# Designing a minibinder for a bacterial acetyltransferase

The target is a bacterial acetyltransferase (GNAT) family protein.

Target sequence: MIGIWNHEEPTYAEMVMNLQKQAYLEEAEWIGRDDLPPLFEKEVDIRKSDLIHLAETEQGELIGMLVFAMDGRTMDIHKLMVHPRYSRNKTASRLLEIAERWWIPLEITVSTAAGNKPALFFYNKHGFRKEREEEVEEGIVLAHFKKHTEREE

Starting binder: DKYTLVIPLSADDDNLYFRVYLYDVKKGQIPFFYSARSDLKNPGKAAEALSEAYSRVMKNAKELSPSDKRFLRRIFAQILKNLEDRR

This is the structural model for those sequences.
């Protein structure tokens, strides 16, 4: 089931924090780092967020989450998290599809570590194209992606 | 005394389906349910249907916490703005 969560509730925020730790530990292995900021976010940081939290659950378990903001007709993806046990079952694709169908963006932006190969493949597969790279710290390069949706006219 | 607010989202080729449940985790029951459908080809009517859905949820869901009410207001306002911007 895909639905919008009130991440300000302590129980939901704790579940988001737990998924976030598991998903970002997997990313940390891909890029060879253990200091990714989302690994250290706490329940209170999640509760304070103004972002939309679109969740997928299966049998009561949180298996994926898309966290984003809208700025006019631009959707800016801040996090796309999939539980490691569900990493190859299209959870991320379903979340993205529902978000596009409901918020109807003209463009979607996202940034990810250039070493996060699974994320690079996912975004390229879904029509995102890399616009630029940016070194934000020594040894950390972000790849910035944009997708123009099929509904522009 | 705790209900969980659940807002399922789904879509088909022509419609968006908006639902709001108040789920009683302890009893495994849904004491309140609202469902609405919007026509993607008529954004003005979709915006009206969503606005009516919001009003009914807020009127009939007295068990909503202040946090859930604030959250619903924010989410509905954003989706309504996007529907109106398509006009």
């Amino acid at each position: 089931m895909i639905g919008i969560w009130n991440h300000e509730e302590p129980t939901y925020a704790e579940m988001v924090m737990n998924l976030q730790k598991q998903a970002y530990l997997e990313e940390a292995e891909w890029i060879g780092r253990d200091d990714l900021p989302p690994l250290f976010e706490k329940e209170v940081d999640i509760r304070k967020s103004d972002l939309i939290h679109l969740a997928e659950t299966e049998q009561g378990e949180l298996i994926g989450m898309l966290v984003f903001a809208m700025d006019g007709r631009t959707m800016d993806i801040h996090k796309l998290m999939v539980h490691p046990r569900y990493s190859r079952n299209k959870t991320a694709s379903r979340l993205l599809e529902i978000a596009e169908r409901w918020w109807i963006p003209l463009e979607i932006t996202v940034s990810t570590a250039a070493g996060n190969k699974p994320a690079l493949f996912f975004y390229n597969k879904h029509g995102f194209r890399k616009e630029r790279e940016e070194e934000v710290e020594e040894g950390i390069v972000l790849a910035h992606f944009k997708k123009h949706t099929e509904r522009e006219e | 005394d705790k209900y969980t607010l659940v807002i399922p989202l789904s879509a088909d080729d022509d419609n968006l389906y908006f639902r709001v449940y108040l789920y009683d985790v302890k009893k495994g029951q849904i004491p309140f349910f609202y469902s609405a459908r919007s026509d993607l080809k008529n954004p003005g009517k979709a915006a009206e249907a969503l606005s009516e859905a919001y009003s009914r949820v807020m009127k009939n869901a007295k068990e909503l916490s202040p946090s859930d009410k604030r959250f619903l207001r924010r989410i509905f306002a954003q989706i309504l703005k996007n529907l109106e911007d398509r006009r």

No experiment stands behind the structures or binding outcomes here; all are computed predictions.

## Trial 1

Problem: Binder K2 has no steady partner, while T4 rests on target Y12 and R74 pairs with target E8. Binder L9, in strand 1, packs against target I4, W102 and W103. Does binding survive K2→R, T4→V, L9→I and R74→K intact?

Solution: Yes, and it is predicted to improve, so this becomes the parent sequence. V4 adds target W5, E9 and T11, I9 adds target I98, and K74 keeps the salt bridge. Valine and isoleucine suit strands and may pack better here, though this trial cannot apportion the credit.

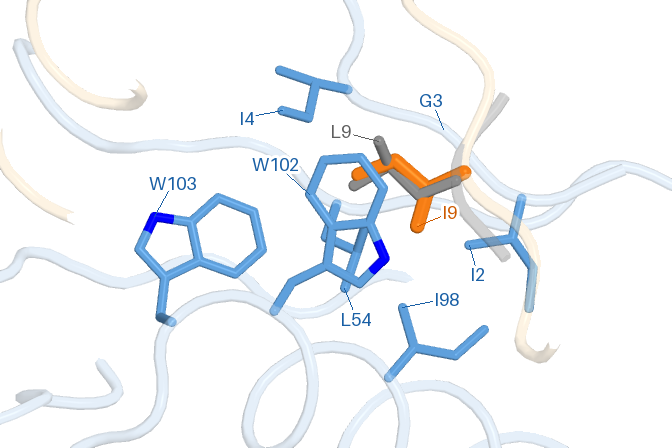
Binder L9→I, with the old side chain gray, the new one orange, and target residues, including I4, I98, W102 and W103, blue. Here and below, any dashes link polar atoms that lie close in one sampled model; some don't hold up in repeat predictions, and the text doesn't count them.

## Trial 2

Problem: Binder I9 sits among hydrophobic target residues. In binder helix 2, D68 hydrogen-bonds to target N6, N82 leans on target W103, and D85 grazes target G72 and R73. Are I9→L, D68→R, N82→T and D85→N together positive, negative or null for affinity?

Solution: Strongly negative, by prediction, and the parent sequence stays. R68 trades the N6 bond for a salt bridge with target E9, T82 adds target I104, and N85 engages target R73. L9 loses target I98, so poorer hydrophobic packing may outweigh the gains.

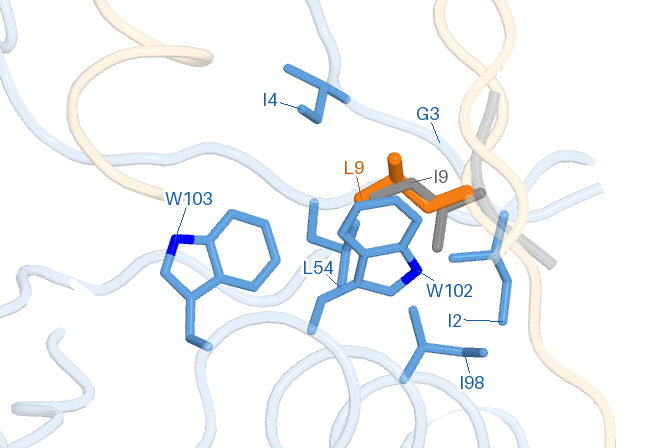
Binder I9→L beside target I4, L54, I98, W102 and W103.

## Trial 3

Problem: Binder Y34 lies in a loop without a lasting target contact. Is the Y34→K variant predicted to bind more strongly?

Solution: Yes, it is predicted to bind more strongly, and K34 is carried forward. The lysine has no steady partner either. Binder R86 gains packing against target R73, but the contacts offer no direct explanation.

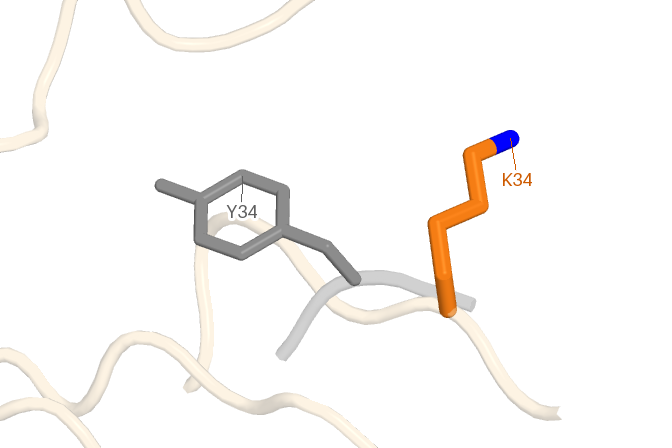
Binder Y34→K, with no target residue near enough to draw.

## Trial 4

Problem: Binder L16, in strand 2, touches target W102. In helix 2, S67 brushes target E9 and R86 lies against target R73 and I104. True or false: L16→Q, S67→T and R86→G would boost affinity.

Solution: False; predicted binding falls sharply, no reliable pose emerges, and the set is dropped. Glutamine may be too polar beside the tryptophan, and glycine removes a packing side chain, but neither is tested alone.

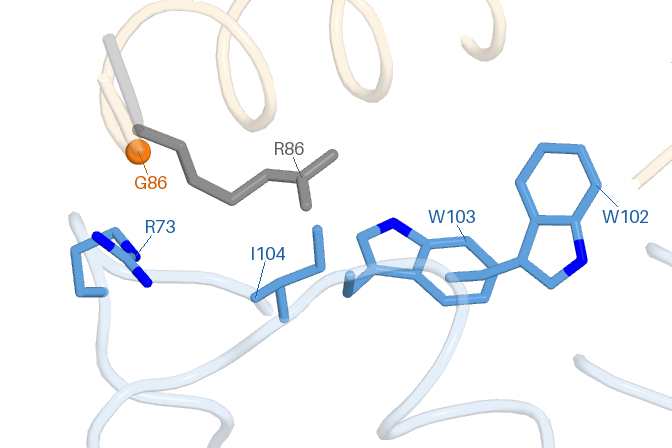
Binder R86→G beside target R73, W102, W103 and I104.

## Trial 5

Problem: Binder V4 touches target Y12, I9 now reaches target L54 too, K34 has no stable contact, and K74 pairs with target E8 and D50. Does binding survive V4→T, I9→L, K34→Y and K74→R intact?

Solution: No, modelled binding weakens greatly, and the parent sequence stands. T4 still touches target Y12, but L9 loses target L54 and R74 loses target D50. All four restore starting residues, which probably undoes the earlier gains.

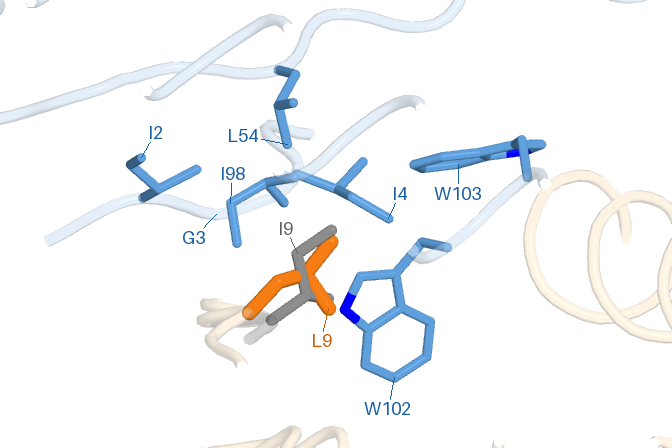
Binder I9→L among target I4, L54, I98, W102 and W103.

## Trial 6

Problem: Binder S10 makes a backbone hydrogen bond to target W102, and A11 skims target I98, R101 and W102. Binder S65, in a loop, has no steady partner, and R86 meets target R73 and I104. Rate S10→R, A11→V, S65→G and R86→K together as positive, negative or null.

Solution: Negative, by a wide predicted margin, so none is kept. The binder cannot be placed with confidence. Larger side chains at positions 10 and 11 may crowd the target helix, though that is conjecture.

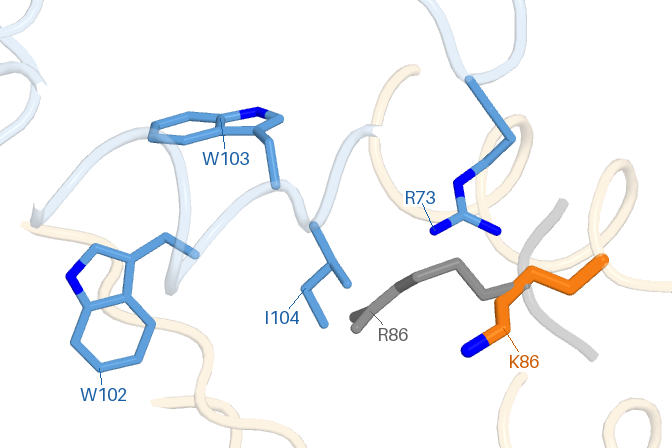
Binder R86→K near target R73, W102, W103 and I104.

## Trial 7

Problem: Binder loop residue D13 forms a salt bridge with target R101. Binder D68 hydrogen-bonds to target N6, and N82 to the backbone of target W103. Is the variant with D13→G, D68→S and N82→T predicted to bind more strongly?

Solution: No, it is expected to bind far more weakly and is set aside. G13 offers target R101 only a backbone bond, S68 hardly reaches target N6, and T82 packs against target W103 and I104 without the hydrogen bond. The shorter residues probably give up useful polar contacts.

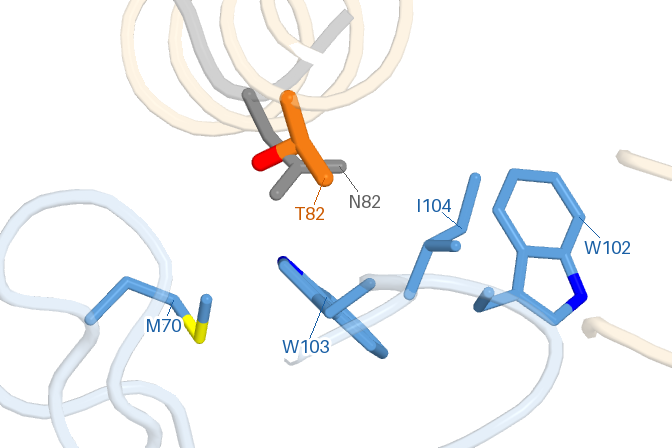
Binder N82→T beside target M70, W102, W103 and I104.

## Trial 8

Problem: Binder I7 pairs backbones with target I4 and packs against it. Binder A11 grazes the target helix around R101, S67 grazes target E9, and R86 touches target R73 and I104. True or false: I7→D, A11→D, S67→R and R86→M would boost affinity.

Solution: False; computed affinity drops steeply, and the parent sequence remains. The binder shifts, and its backbone bonds to target I4 and I2 disappear. D11 has no steady contact, R67 approaches the like-charged target R47, and M86 keeps the old partners. Aspartate is charged and a poor strand former, so it plausibly disrupts the pairing.

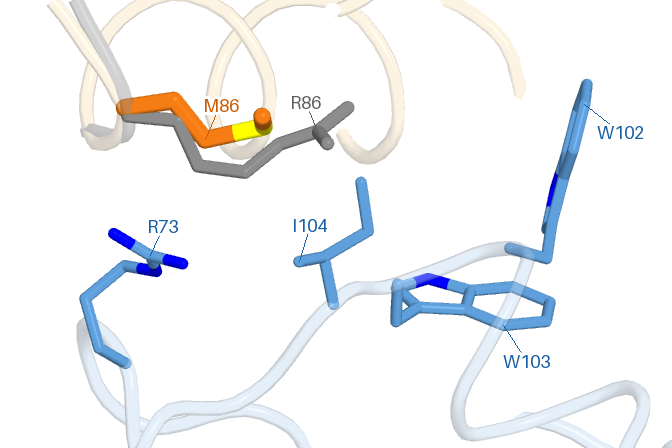
Binder R86→M near target R73, W102, W103 and I104.

## Trial 9

Problem: Binder P8 rests on target M1, D12 makes a backbone hydrogen bond to target R101, and S67 lightly touches target E9. Does binding survive P8→H, D12→T and S67→R intact?

Solution: No, it is predicted to weaken severely, and the set is discarded. Without a trustworthy pose, contacts cannot explain why. S67→R also appears in trial 8, which makes it a suspect, but it is never isolated.

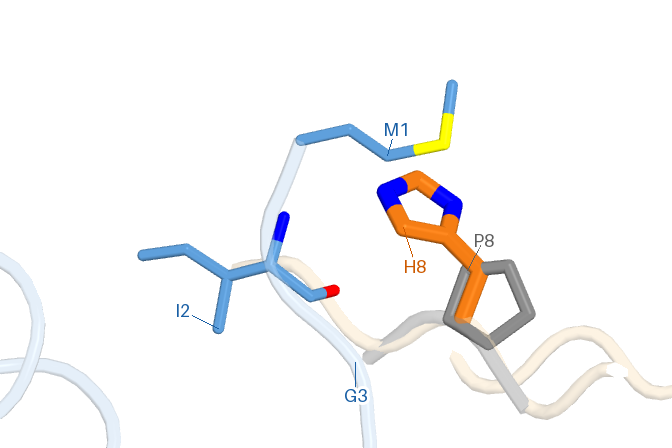
Binder P8→H beside target M1, I2 and G3.

## Trial 10

Problem: Binder V4 touches target Y12. Along binder helix 2, I79 meets target W102, N82 bonds to target W103, and D85 brushes target G72 and R73. Rate V4→Y, I79→F, N82→K and D85→E together as positive, negative or null.

Solution: Heavily negative in the prediction, with no dependable pose, so the parent sequence is unchanged. Every replacement is larger, and the surface around the two target tryptophans may lack room.

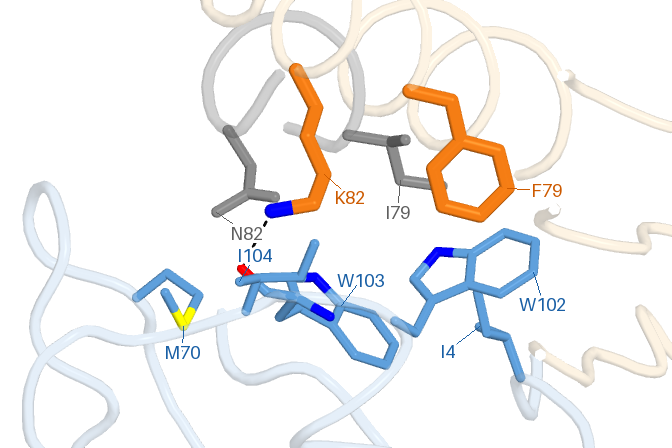
Binder N82→K and I79→F near target I4, M70, W102, W103 and I104.

## Trial 11

Problem: Binder I9 pairs backbones with target I2 and nestles among target I4, L54, I98, W102 and W103. Is the variant with I9→L alone predicted to bind more strongly?

Solution: No, it is predicted to bind much more weakly, and I9 stays. Leucine keeps the backbone bond and most of the packing but loses target L54, and the bridge from binder D13 to target R101 also goes. The two side chains are isomers, so shape probably decides: isoleucine branches nearer the backbone, which may suit both strand and pocket. This substitution could account for much of trials 1, 2 and 5.

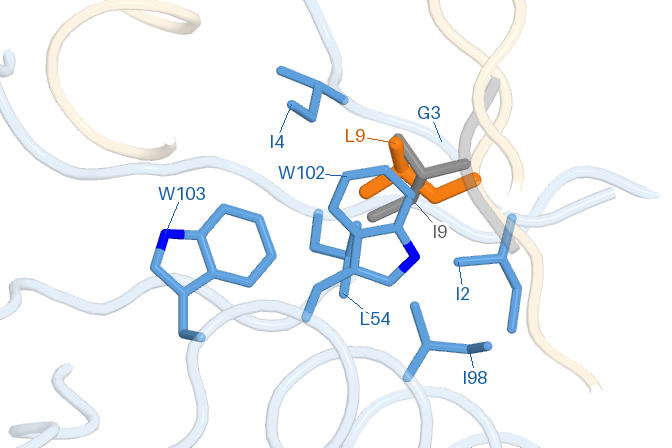
Binder I9→L with target I2, I4, L54, I98, W102 and W103.

## Trial 12

Problem: Binder L5 skims target N6 and Y12, P8 lies against target M1, and S38, in binder strand 4, has no stable contact. True or false: L5→M, P8→E and S38→L would boost affinity.

Solution: True, predicted affinity goes up, and all three join the parent sequence. M5 makes a backbone hydrogen bond to target Y12, binder E8 still meets target M1, and L38 just reaches target W102. Binder S67 gains hydrogen bonds to target N6 and E8, although binder D13 and K74 each lose a salt bridge. Removing proline may let strand 1 settle more regularly, but the individual effects are unknown.

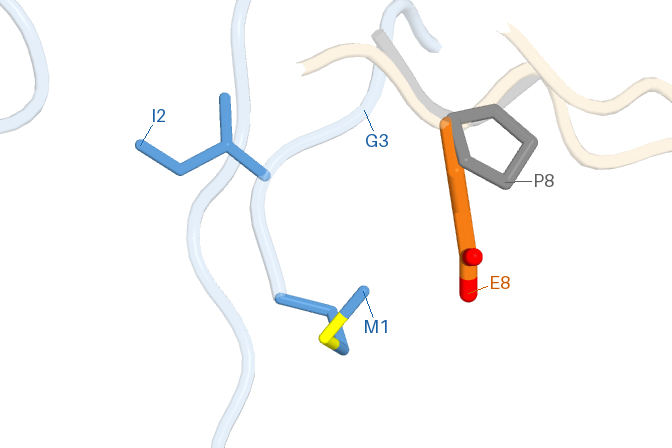
Binder P8→E beside target M1, I2 and G3.

## Trial 13

Problem: Binder M5 bonds to target Y12, Y17 grazes target W102, S67 bonds to target N6 and E8, and F71 covers target I4, W5 and N6. Does binding survive M5→S, Y17→E, S67→M and F71→K intact?

Solution: No, predicted binding is far weaker, and none is retained. S5 and K71 hydrogen-bond to target N6, but the aromatic packing is gone, M67 merely leans on target E8, and binder I9 loses target I4. The new polar bonds probably cannot repay the lost hydrophobic cover and serine bonds.

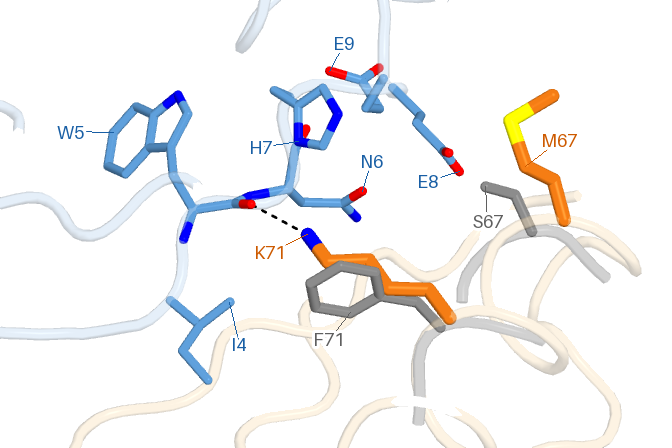
Binder F71→K and S67→M along target I4, W5, N6, E8 and E9.

## Trial 14

Problem: Binder D85 forms a salt bridge with target R73, while R86 bonds to the backbone of target R101 and touches target I104. Rate D85→K with R86→L as positive, negative or null.

Solution: Null, most likely: predicted binding is about the same, and the parent sequence stays. K85 still packs against target R73 despite their like charges, and L86 keeps target I104. The lost polar bonds at this helix end seem to contribute little.

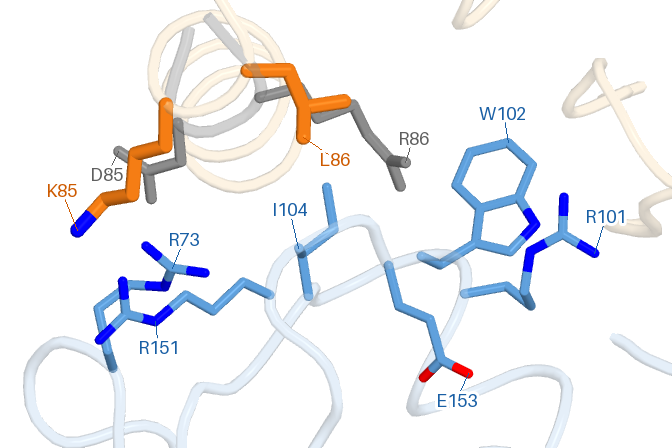
Binder D85→K and R86→L near target R73, R101, I104 and R151.

## Trial 15

Problem: Binder G28, in strand 3, makes no lasting target contact. Is the G28→V variant predicted to bind more strongly?

Solution: No, its predicted binding is comparable, and G28 remains. Valine finds no partner either, so the added bulk probably sits outside the interface.

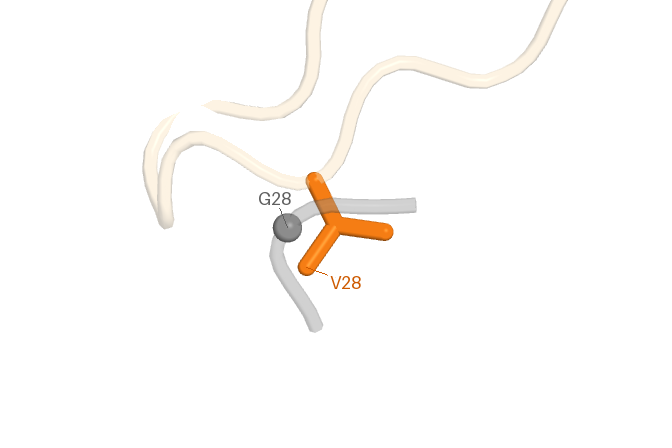
Binder G28→V, with no target residue close enough to show.

## Trial 16

Problem: Binder D12, in strand 1, makes a backbone hydrogen bond to target R101. True or false: D12→K would boost affinity.

Solution: False; computed affinity stays roughly level, and D12 is kept. K12 only brushes target R101, suggesting that neither the bond nor the negative charge is essential.

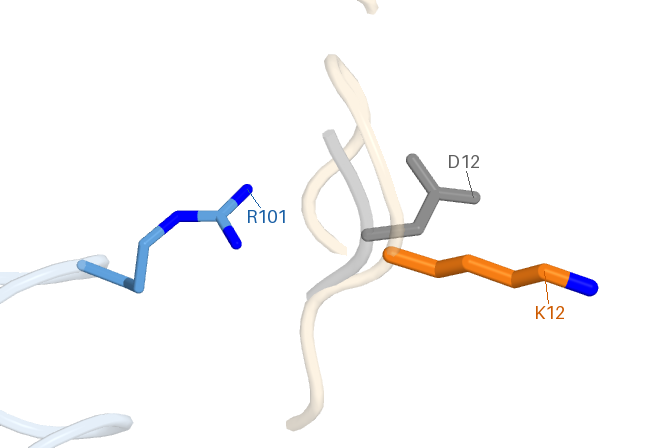
Binder D12→K beside target R101.

## Trial 17

Problem: Neither binder V25, in a loop, nor I30, in strand 3, touches the target steadily. Does binding survive V25→P and I30→K intact?

Solution: Yes, and the prediction improves, so both are adopted. P25 packs against target T11 and M15, while K30 has no steady contact. Binder R2 gains a salt bridge with target E14 and V4 gains target W5 and N6, although M5 loses its bond to target Y12 and I7 its packing against target I4. Proline may stiffen the loop in a helpful shape, but K30 could also contribute.

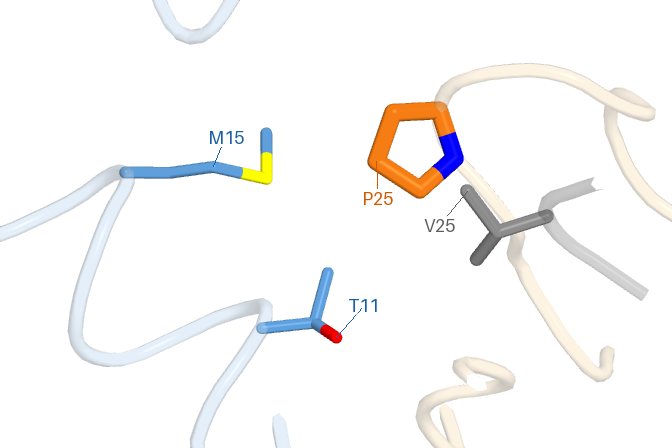
Binder V25→P beside target T11 and M15, with the old binder laid onto the new pose.

## What this target wants from a binder

The best design overall comes from trial 17. It has a confidently modelled interface and is predicted to bind far better than the start. It carries K2→R, T4→V, L5→M, P8→E, L9→I, V25→P, I30→K, Y34→K, S38→L and R74→K.

Final binder: DRYVMVIEISADDDNLYFRVYLYDPKKGQKPFFKSARLDLKNPGKAAEALSEAYSRVMKNAKELSPSDKRFLRKIFAQILKNLEDRR

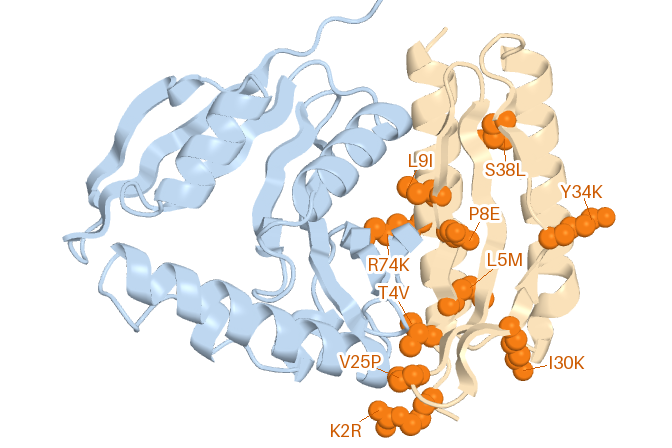
The final complex, with the target pale blue, the binder pale orange, and side chains that differ from the start as orange spheres.

The predictions favor a binder strand that pairs with the target's N-terminal segment, joining the backbones of binder M5, I7 and I9 to target N6, I4 and I2. The clearest preference is isoleucine at binder position 9, fitted among target I4, L54, I98, W102 and W103.

Around that strand, the favored designs keep hydrophobic side chains: binder L16, F18 and I79 on target W102, binder F71 and I75 on target I4, and binder V4, Y23 and P25 around target W5 and the helix spanning T11 to M15. Small polar residues supply hydrogen bonds, from binder S67 and D68 to the target loop around N6, and from binder N82 to the backbone at the target tryptophan pair. These preferences rest on contacts and grouped substitutions. Lysine at binder position 34 helps on its own for unclear reasons, while positions 12, 28, 85 and 86 tolerate some change.

The predictions argue most firmly against leucine at binder position 9. More tentatively, they disfavor aspartate at 7, polar replacements at 16 or 71, added bulk at 10, 11, 67 or 79, and giving up the hydrogen bonds at 68 and 82.